Scientist: The target is a UPF0033 domain-containing protein from Ktedonobacterales: MEGSNTTIRPDKILDLGTEGCSRLLENIADALVDLAPGQVLLVIANDPAAPLDIKVWSRTTGNTLLQANLIENQYLIQKKRS

The starting binder is an antibody Fv: VH: QVQLQESGPGLVKPSETLSLTCTVSGFDVEDSMIHWVRQAPGKGLEWLGVIVTDLPNKYNTPFTSRLTISVDTSKNQFSLKLSSVTAADTAVYYCARSVFGAFDHWGQGTLVTVSS VL: EIVLTQSPDFQSVTPKEKVTITCRASQSVSNRLHWYQQKPDQSPKLLIKHTSESASGIPSRFSGSGSGTDFTLTINSLEAEDAATYYCQQAHSWPLTFGQGTKLEIK

Here is the predicted structure of the unmutated complex.
């Protein structure tokens, strides 16, 4: 199914399944280490806490949440440029 | 003090739209997860859906075609609309806040009866 | 969808005795299992979160244990005010689901 991310291709995919929030954000941060500024990470996270956790984390760290698709539990995160 | 309070008409006719408001205070509406949960008389609890401000909603599968949840942050209000109601939609409706998946605060609930 | 099955559906209990209520999940929910108390004509009240962590203001006689698929709520010395319906709820995966409830009455 063509989803909300048809115009954005991620540079890396992180499939977390249902990992809890204590490791959710840690795994996202670790996955971003290898990316250049402005590159895009696709996170797949089925954890019901993920929507709020990722929203707050994106705002506080400066990494941009480009899209959230809660039907497919997918989040596109752009690594901050500075 | 975290508070949630549901309001709306107690009686709705079949085939019409049920509309409820949840007025909240004591927490940051923009950084919250607010859910709607209902309970038919004498029955258990049924999760309907969740909203996080500025993110797409998640609805329980049987309700995806009939349910809309929204927020007005300037009024500290969450809204529920359930279209095409039948007697099976008669229930007490709750709004509740979750923190890490647990519902730590609930409104008092409002009974909605669907009857001709 | 994860189904939560509670046991028993109903129990008539004597004050000061120990009460055990179980919740079995149709698949693992890790530690993402919460317990609520609901008295007649009231909204549910969070008792135990994340399997075993007491919510704020909950008496120490309430405790939770378990993991994965099998969970237990224990009331170590029942008081008359504990007559209520108890629900488990999982937050491991969407949709969020509740057990069918366990009603406790005082003998």

How does it sit?

Colleague: Every structure and binding effect here is computed, not measured. H: and L: mark the binder's heavy and light chains, each numbered sequentially; target residues have no prefix.

H:M33 and H:V52 rest against helical L52, and H:D31 forms a salt bridge with R59. L:W94 and L:L96 cover P48 in the preceding loop, while L:R32 pairs with D47.

Scientist: H:D31 also touches V56, and L:W94 touches P51. Does H:D31→S with L:W94→Y weaken binding?

Colleague: Yes, a large loss is predicted. No reliable pose emerges, so contacts can't explain it. The start remains our template, the best design so far.

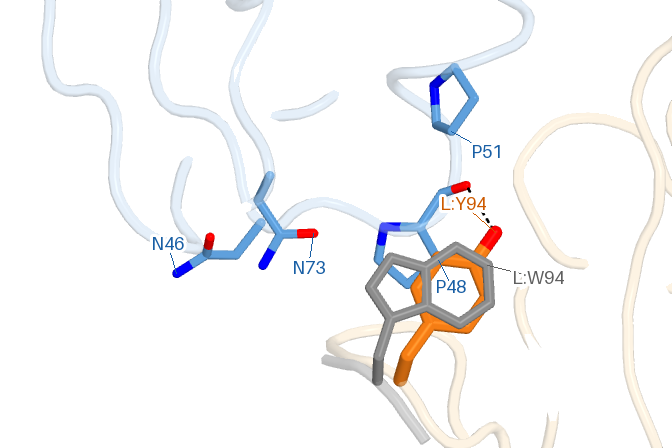
L:W94→Y near P48 and P51, with the old side chain gray, the new one orange and target residues blue. Here and below, any dashes link polar atoms that lie close in one sampled model; a bond that most other predictions lack is treated as absent in the text.

Scientist: H:E30 has a backbone hydrogen bond to K55, and L:L96 meets P48. What is expected of H:E30→T with L:L96→I?

Colleague: Probably improved binding, so this becomes the template. Both contacts persist, while H:M33 gains P51, L:S93 gains T18, and H:K58 hydrogen-bonds to N73. The interface may settle more snugly, though neither edit can be credited alone.

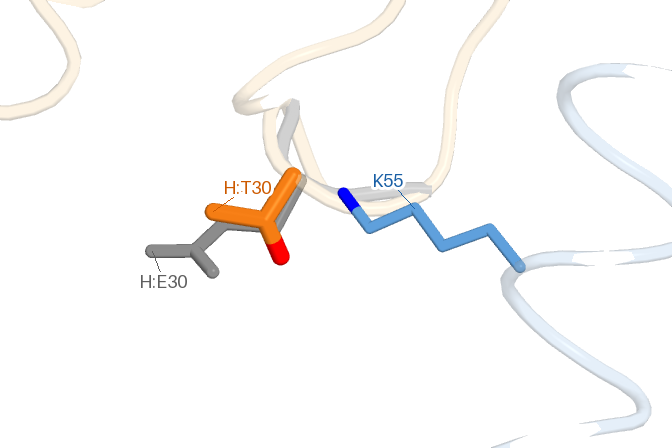
H:E30→T beside K55.

Scientist: I'm thinking about H:T30→G and L:S93→Y, at those K55 and T18 contacts. Worth it?

Colleague: Probably not; binding is predicted to fall. Both contacts survive, but H:K58 loses N73, L:W94 loses N46 and L:I96 loses P48, suggesting that the cost lies in disturbing other residues.

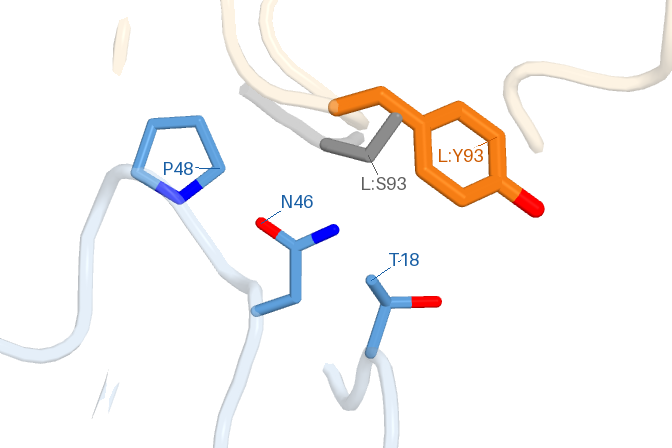
L:S93→Y near T18, N46 and P48.

Scientist: In the template, H:T30 bonds to K55 and L:R32 only grazes G20 and C21. Does H:T30→D with L:R32→K hurt or help?

Colleague: Neither, in the prediction, so the template stays. Aspartate keeps the backbone bond, which needs no particular side chain. Lysine forms a salt bridge with D47, perhaps offset by L:H92 and L:S93 leaving T18.

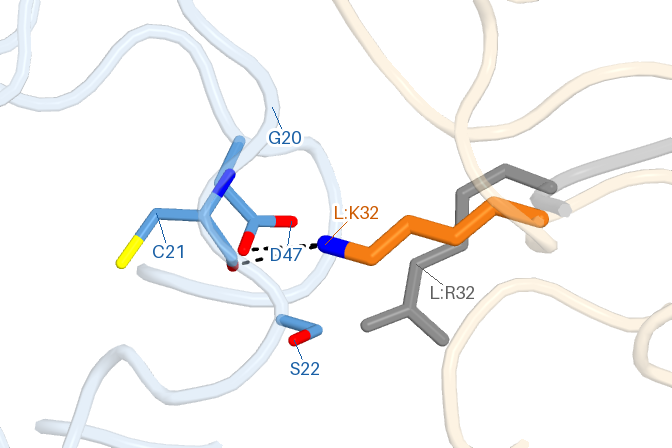
L:R32→K near G20, C21 and D47.

Scientist: H:S32 brushes L52, and H:L55 lies against P51 and K55. How would the binder fare with H:S32→G and H:L55→W?

Colleague: Likely far worse than the template. Glycine makes no stable contact. Tryptophan adds L65 and A68, but H:V52, H:T53 and H:P56 lose their holds on L52, K55 and A68. Its bulk may displace its own loop.

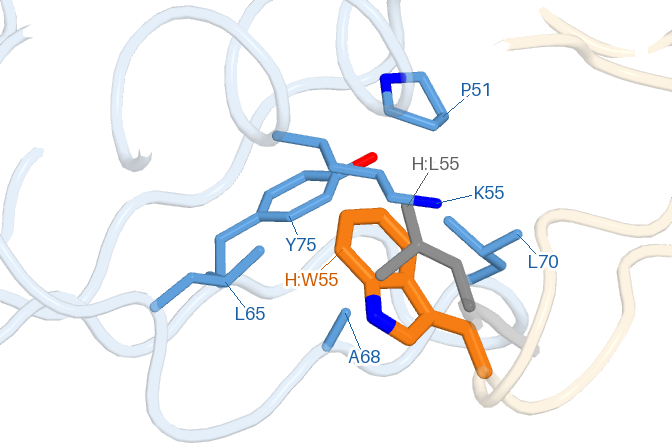
H:L55→W among P51, K55, L65 and A68.

Scientist: H:V99 has no lasting target contact, and L:R32 skims G20 and C21. Is H:V99→D with L:R32→K worth synthesizing for tighter binding?

Colleague: Probably not; predicted binding is about unchanged. Aspartate finds no partner, and lysine again pairs with D47 while L:S93 loses T18, possibly an even trade.

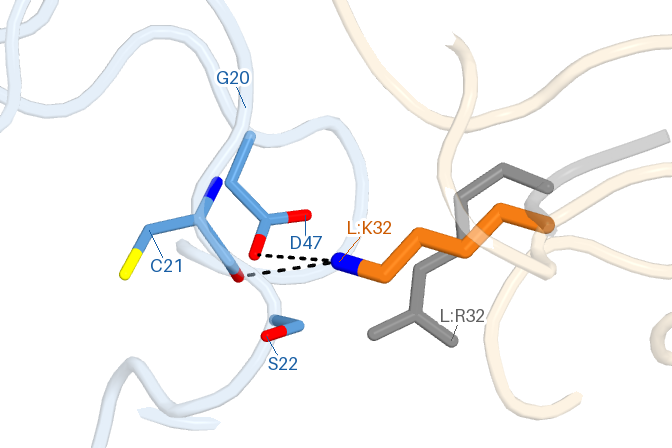
L:R32→K beside C21, S22 and D47.

Scientist: H:M33 sits against P51 and L52, and H:F100 against C21. Does H:M33→Q with H:F100→K weaken binding?

Colleague: No, it is predicted to strengthen it, and both edits join the template. Glutamine still touches L52 and hydrogen-bonds to the backbones of P48 and L52. Lysine only grazes A49 and D53, and H:L55 loses K55. Glutamine's amide plausibly satisfies backbone groups that methionine cannot, though this trial doesn't isolate it.

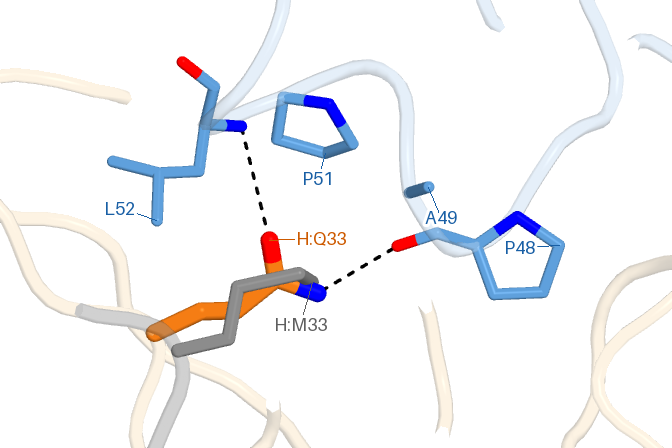
H:M33→Q near P48, P51 and L52.

Scientist: L:R32 now pairs with D47 and bonds to the C21 backbone, while H:D54 brushes K55. What should I expect from H:D54→S with L:R32→S?

Colleague: Probably diminished binding in the model. H:S54 still brushes K55, but L:S32 loses steady contact, and L:W94 loses its bond to N46. Serine is presumably too short to replace arginine, and it lacks the charge.

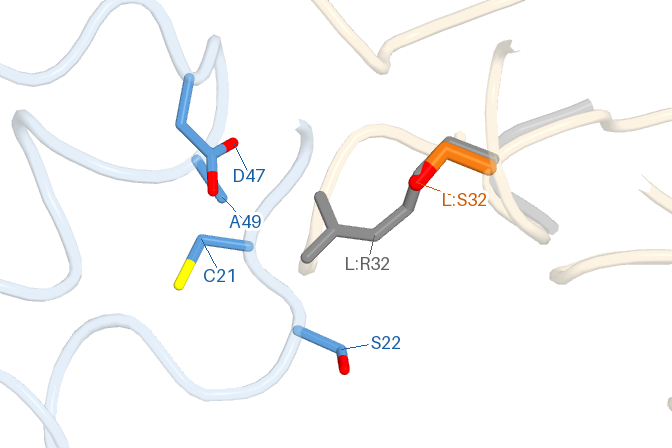
L:R32→S near C21 and D47.

Scientist: H:T30 bonds to K55; L:H92 bonds to the T18 backbone and touches G20. Is H:T30→D with L:H92→F worth it?

Colleague: Not for binding; no real change is expected. The K55 bond remains, and phenylalanine leans on T18, perhaps compensating for histidine's lost contacts.

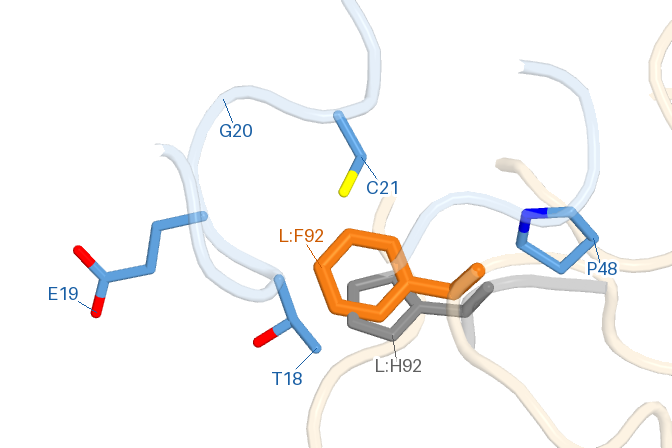
L:H92→F near T18 and G20.

Scientist: Take L:H92→F again, at T18 and G20, and add L:S93→Q, where serine just reaches N46 and P48. Does that hurt or help?

Colleague: Neither, as modelled, so the template holds. Both new side chains settle against T18, suggesting that this edge accepts varied chemistry.

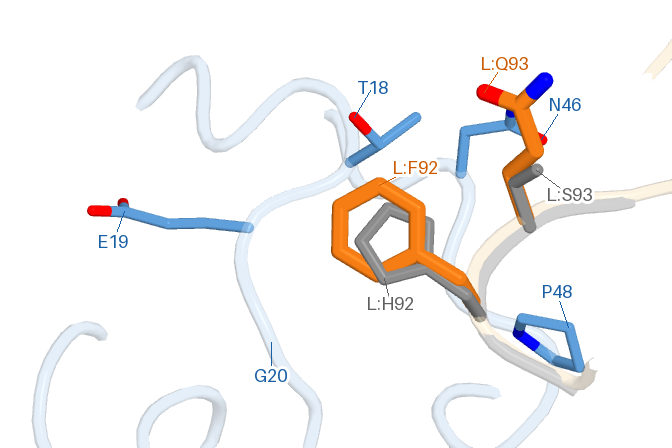
L:H92→F and L:S93→Q around T18, G20 and N46.

Scientist: L:W94 spans N46, D47, P48 and P51, with a backbone bond to N46, and H:T30 holds K55. How would H:T30→Y with L:W94→L fare?

Colleague: Likely far worse than the template. Tyrosine keeps the K55 bond and adds packing there, but leucine retains only P48. H:Q33 loses its L52 bond, and H:K58 leaves L70. Leucine probably cannot replace the broad tryptophan ring.

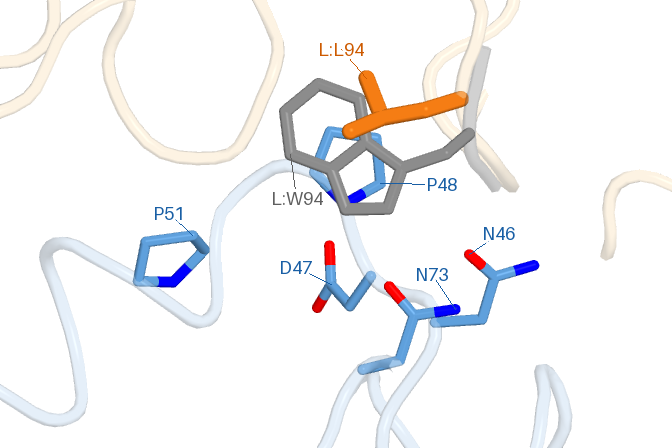
L:W94→L near N46, D47, P48 and P51.

Scientist: H:L55 touches P51. H:K58 lies along L70, bonding to its backbone and to N73. Is H:L55→V with H:K58→R worth synthesizing?

Colleague: No, it is predicted to bind far worse. Arginine keeps lysine's contacts, but valine meets L70 instead of P51, and L:W94 loses D47. Leaving P51 may matter, although arginine could share the blame.

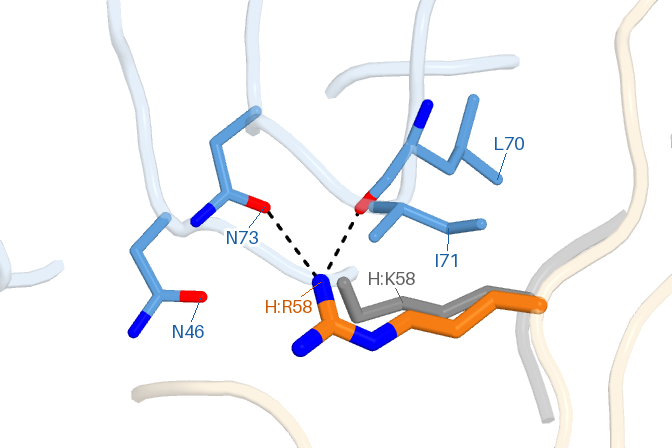
H:K58→R beside L70 and N73.

Scientist: L:S93 skims N46 and P48, and L:I96 rests on P48. Does L:S93→F with L:I96→P weaken binding?

Colleague: Yes, that is the prediction. Phenylalanine reaches T18 and L:W94 gains a bond to the D47 backbone, but proline makes no steady contact. Uncovering part of P48 may outweigh those gains.

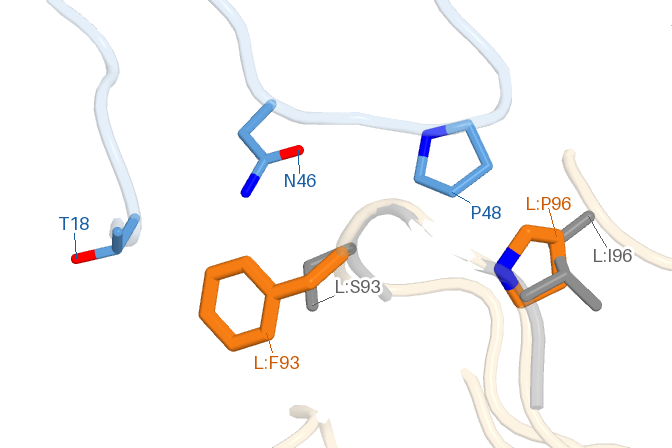
L:S93→F and L:I96→P near T18, N46 and P48.

Scientist: L:R32 holds C21 and D47, and L:W94 covers N46 through P48, plus P51. What is expected of L:R32→S with L:W94→Y?

Colleague: Greatly diminished binding is expected. Serine disengages, and tyrosine holds only P48, through packing and a bond to its backbone. L:A91 loses P48, and H:Q33 its L52 bond. Both edits probably loosen the grip around D47.

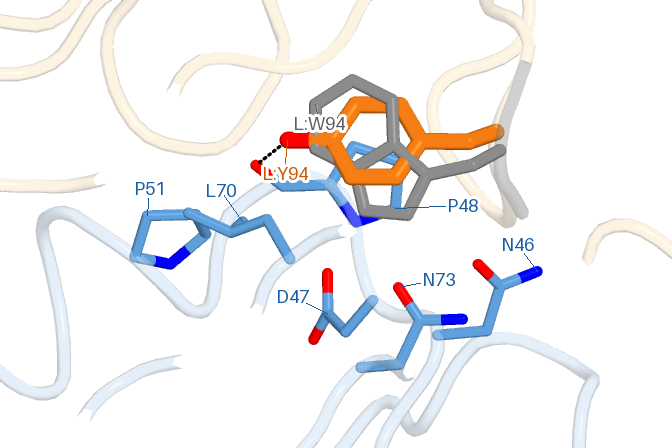
L:W94→Y near N46, D47, P48 and P51.

Scientist: I'm considering H:P56→L, where proline meets A68, with L:W94→K, on that same patch around P48. Worth it?

Colleague: Probably not; binding is predicted to fall sharply. There is no trustworthy pose to interpret, though the result fits a need for tryptophan there.

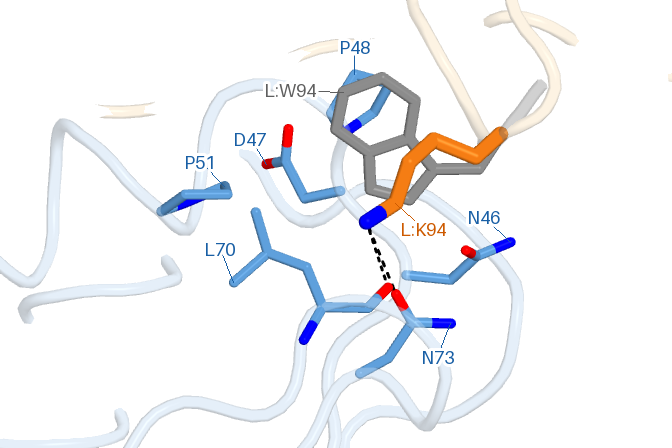
L:W94→K near N46, P48 and P51.

Scientist: H:S32 grazes L52, and H:T53 has a backbone bond to K55. Does H:S32→Y with H:T53→Q hurt or help?

Colleague: It hurts badly in the prediction. Both new residues keep those same contacts, which leaves the drop unexplained.

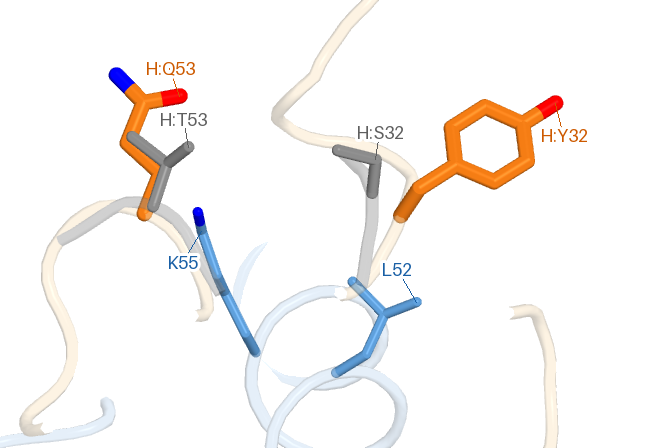
H:T53→Q and H:S32→Y near L52 and K55.

Scientist: H:D31 pairs with R59, and L:S93 lightly touches N46 and P48. How would the binder fare with H:D31→W and L:S93→H?

Colleague: Likely on par with the template. Tryptophan lies across K55, V56 and R59, and histidine meets T18 and N46. The added packing may make up for the lost salt bridge.

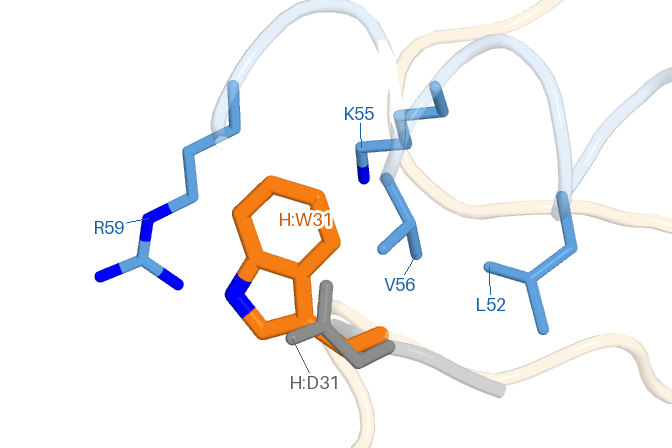
H:D31→W beside K55, V56 and R59.

Scientist: Which design comes out best overall?

Colleague: The one carrying H:E30→T, L:L96→I, H:M33→Q and H:F100→K: VH: QVQLQESGPGLVKPSETLSLTCTVSGFDVTDSQIHWVRQAPGKGLEWLGVIVTDLPNKYNTPFTSRLTISVDTSKNQFSLKLSSVTAADTAVYYCARSVKGAFDHWGQGTLVTVSS VL: EIVLTQSPDFQSVTPKEKVTITCRASQSVSNRLHWYQQKPDQSPKLLIKHTSESASGIPSRFSGSGSGTDFTLTINSLEAEDAATYYCQQAHSWPITFGQGTKLEIK

It is predicted to bind far better than the start, with moderate confidence in the modelled interface.

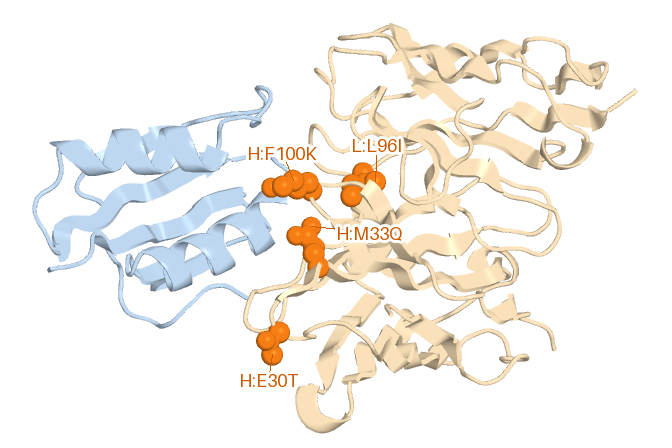
The final complex, with the target pale blue, the binder pale orange and side chains that differ from the start as orange spheres.

Scientist: So what does this target want from a binder?

Colleague: The predictions favor hydrophobic cover over P48, P51 and L52, from the broad ring of L:W94 and the aliphatic L:I96, H:L55 and H:V52. They also favor polar partners: an amide at H:33 for the target's backbone, a long positive side chain at L:32 for D47, and H:K58 for L70 and N73. H:30 and H:53 hold K55 through backbone bonds, while H:31, L:92 and L:93 tolerate some variety.

Because the edits come in pairs, individual preferences are inferences. Still, the predictions argue against replacing L:W94, shortening L:R32 to serine, putting proline at L:96, or changing the size of H:S32, H:T53 or H:L55, even when a larger side chain touches more of the target.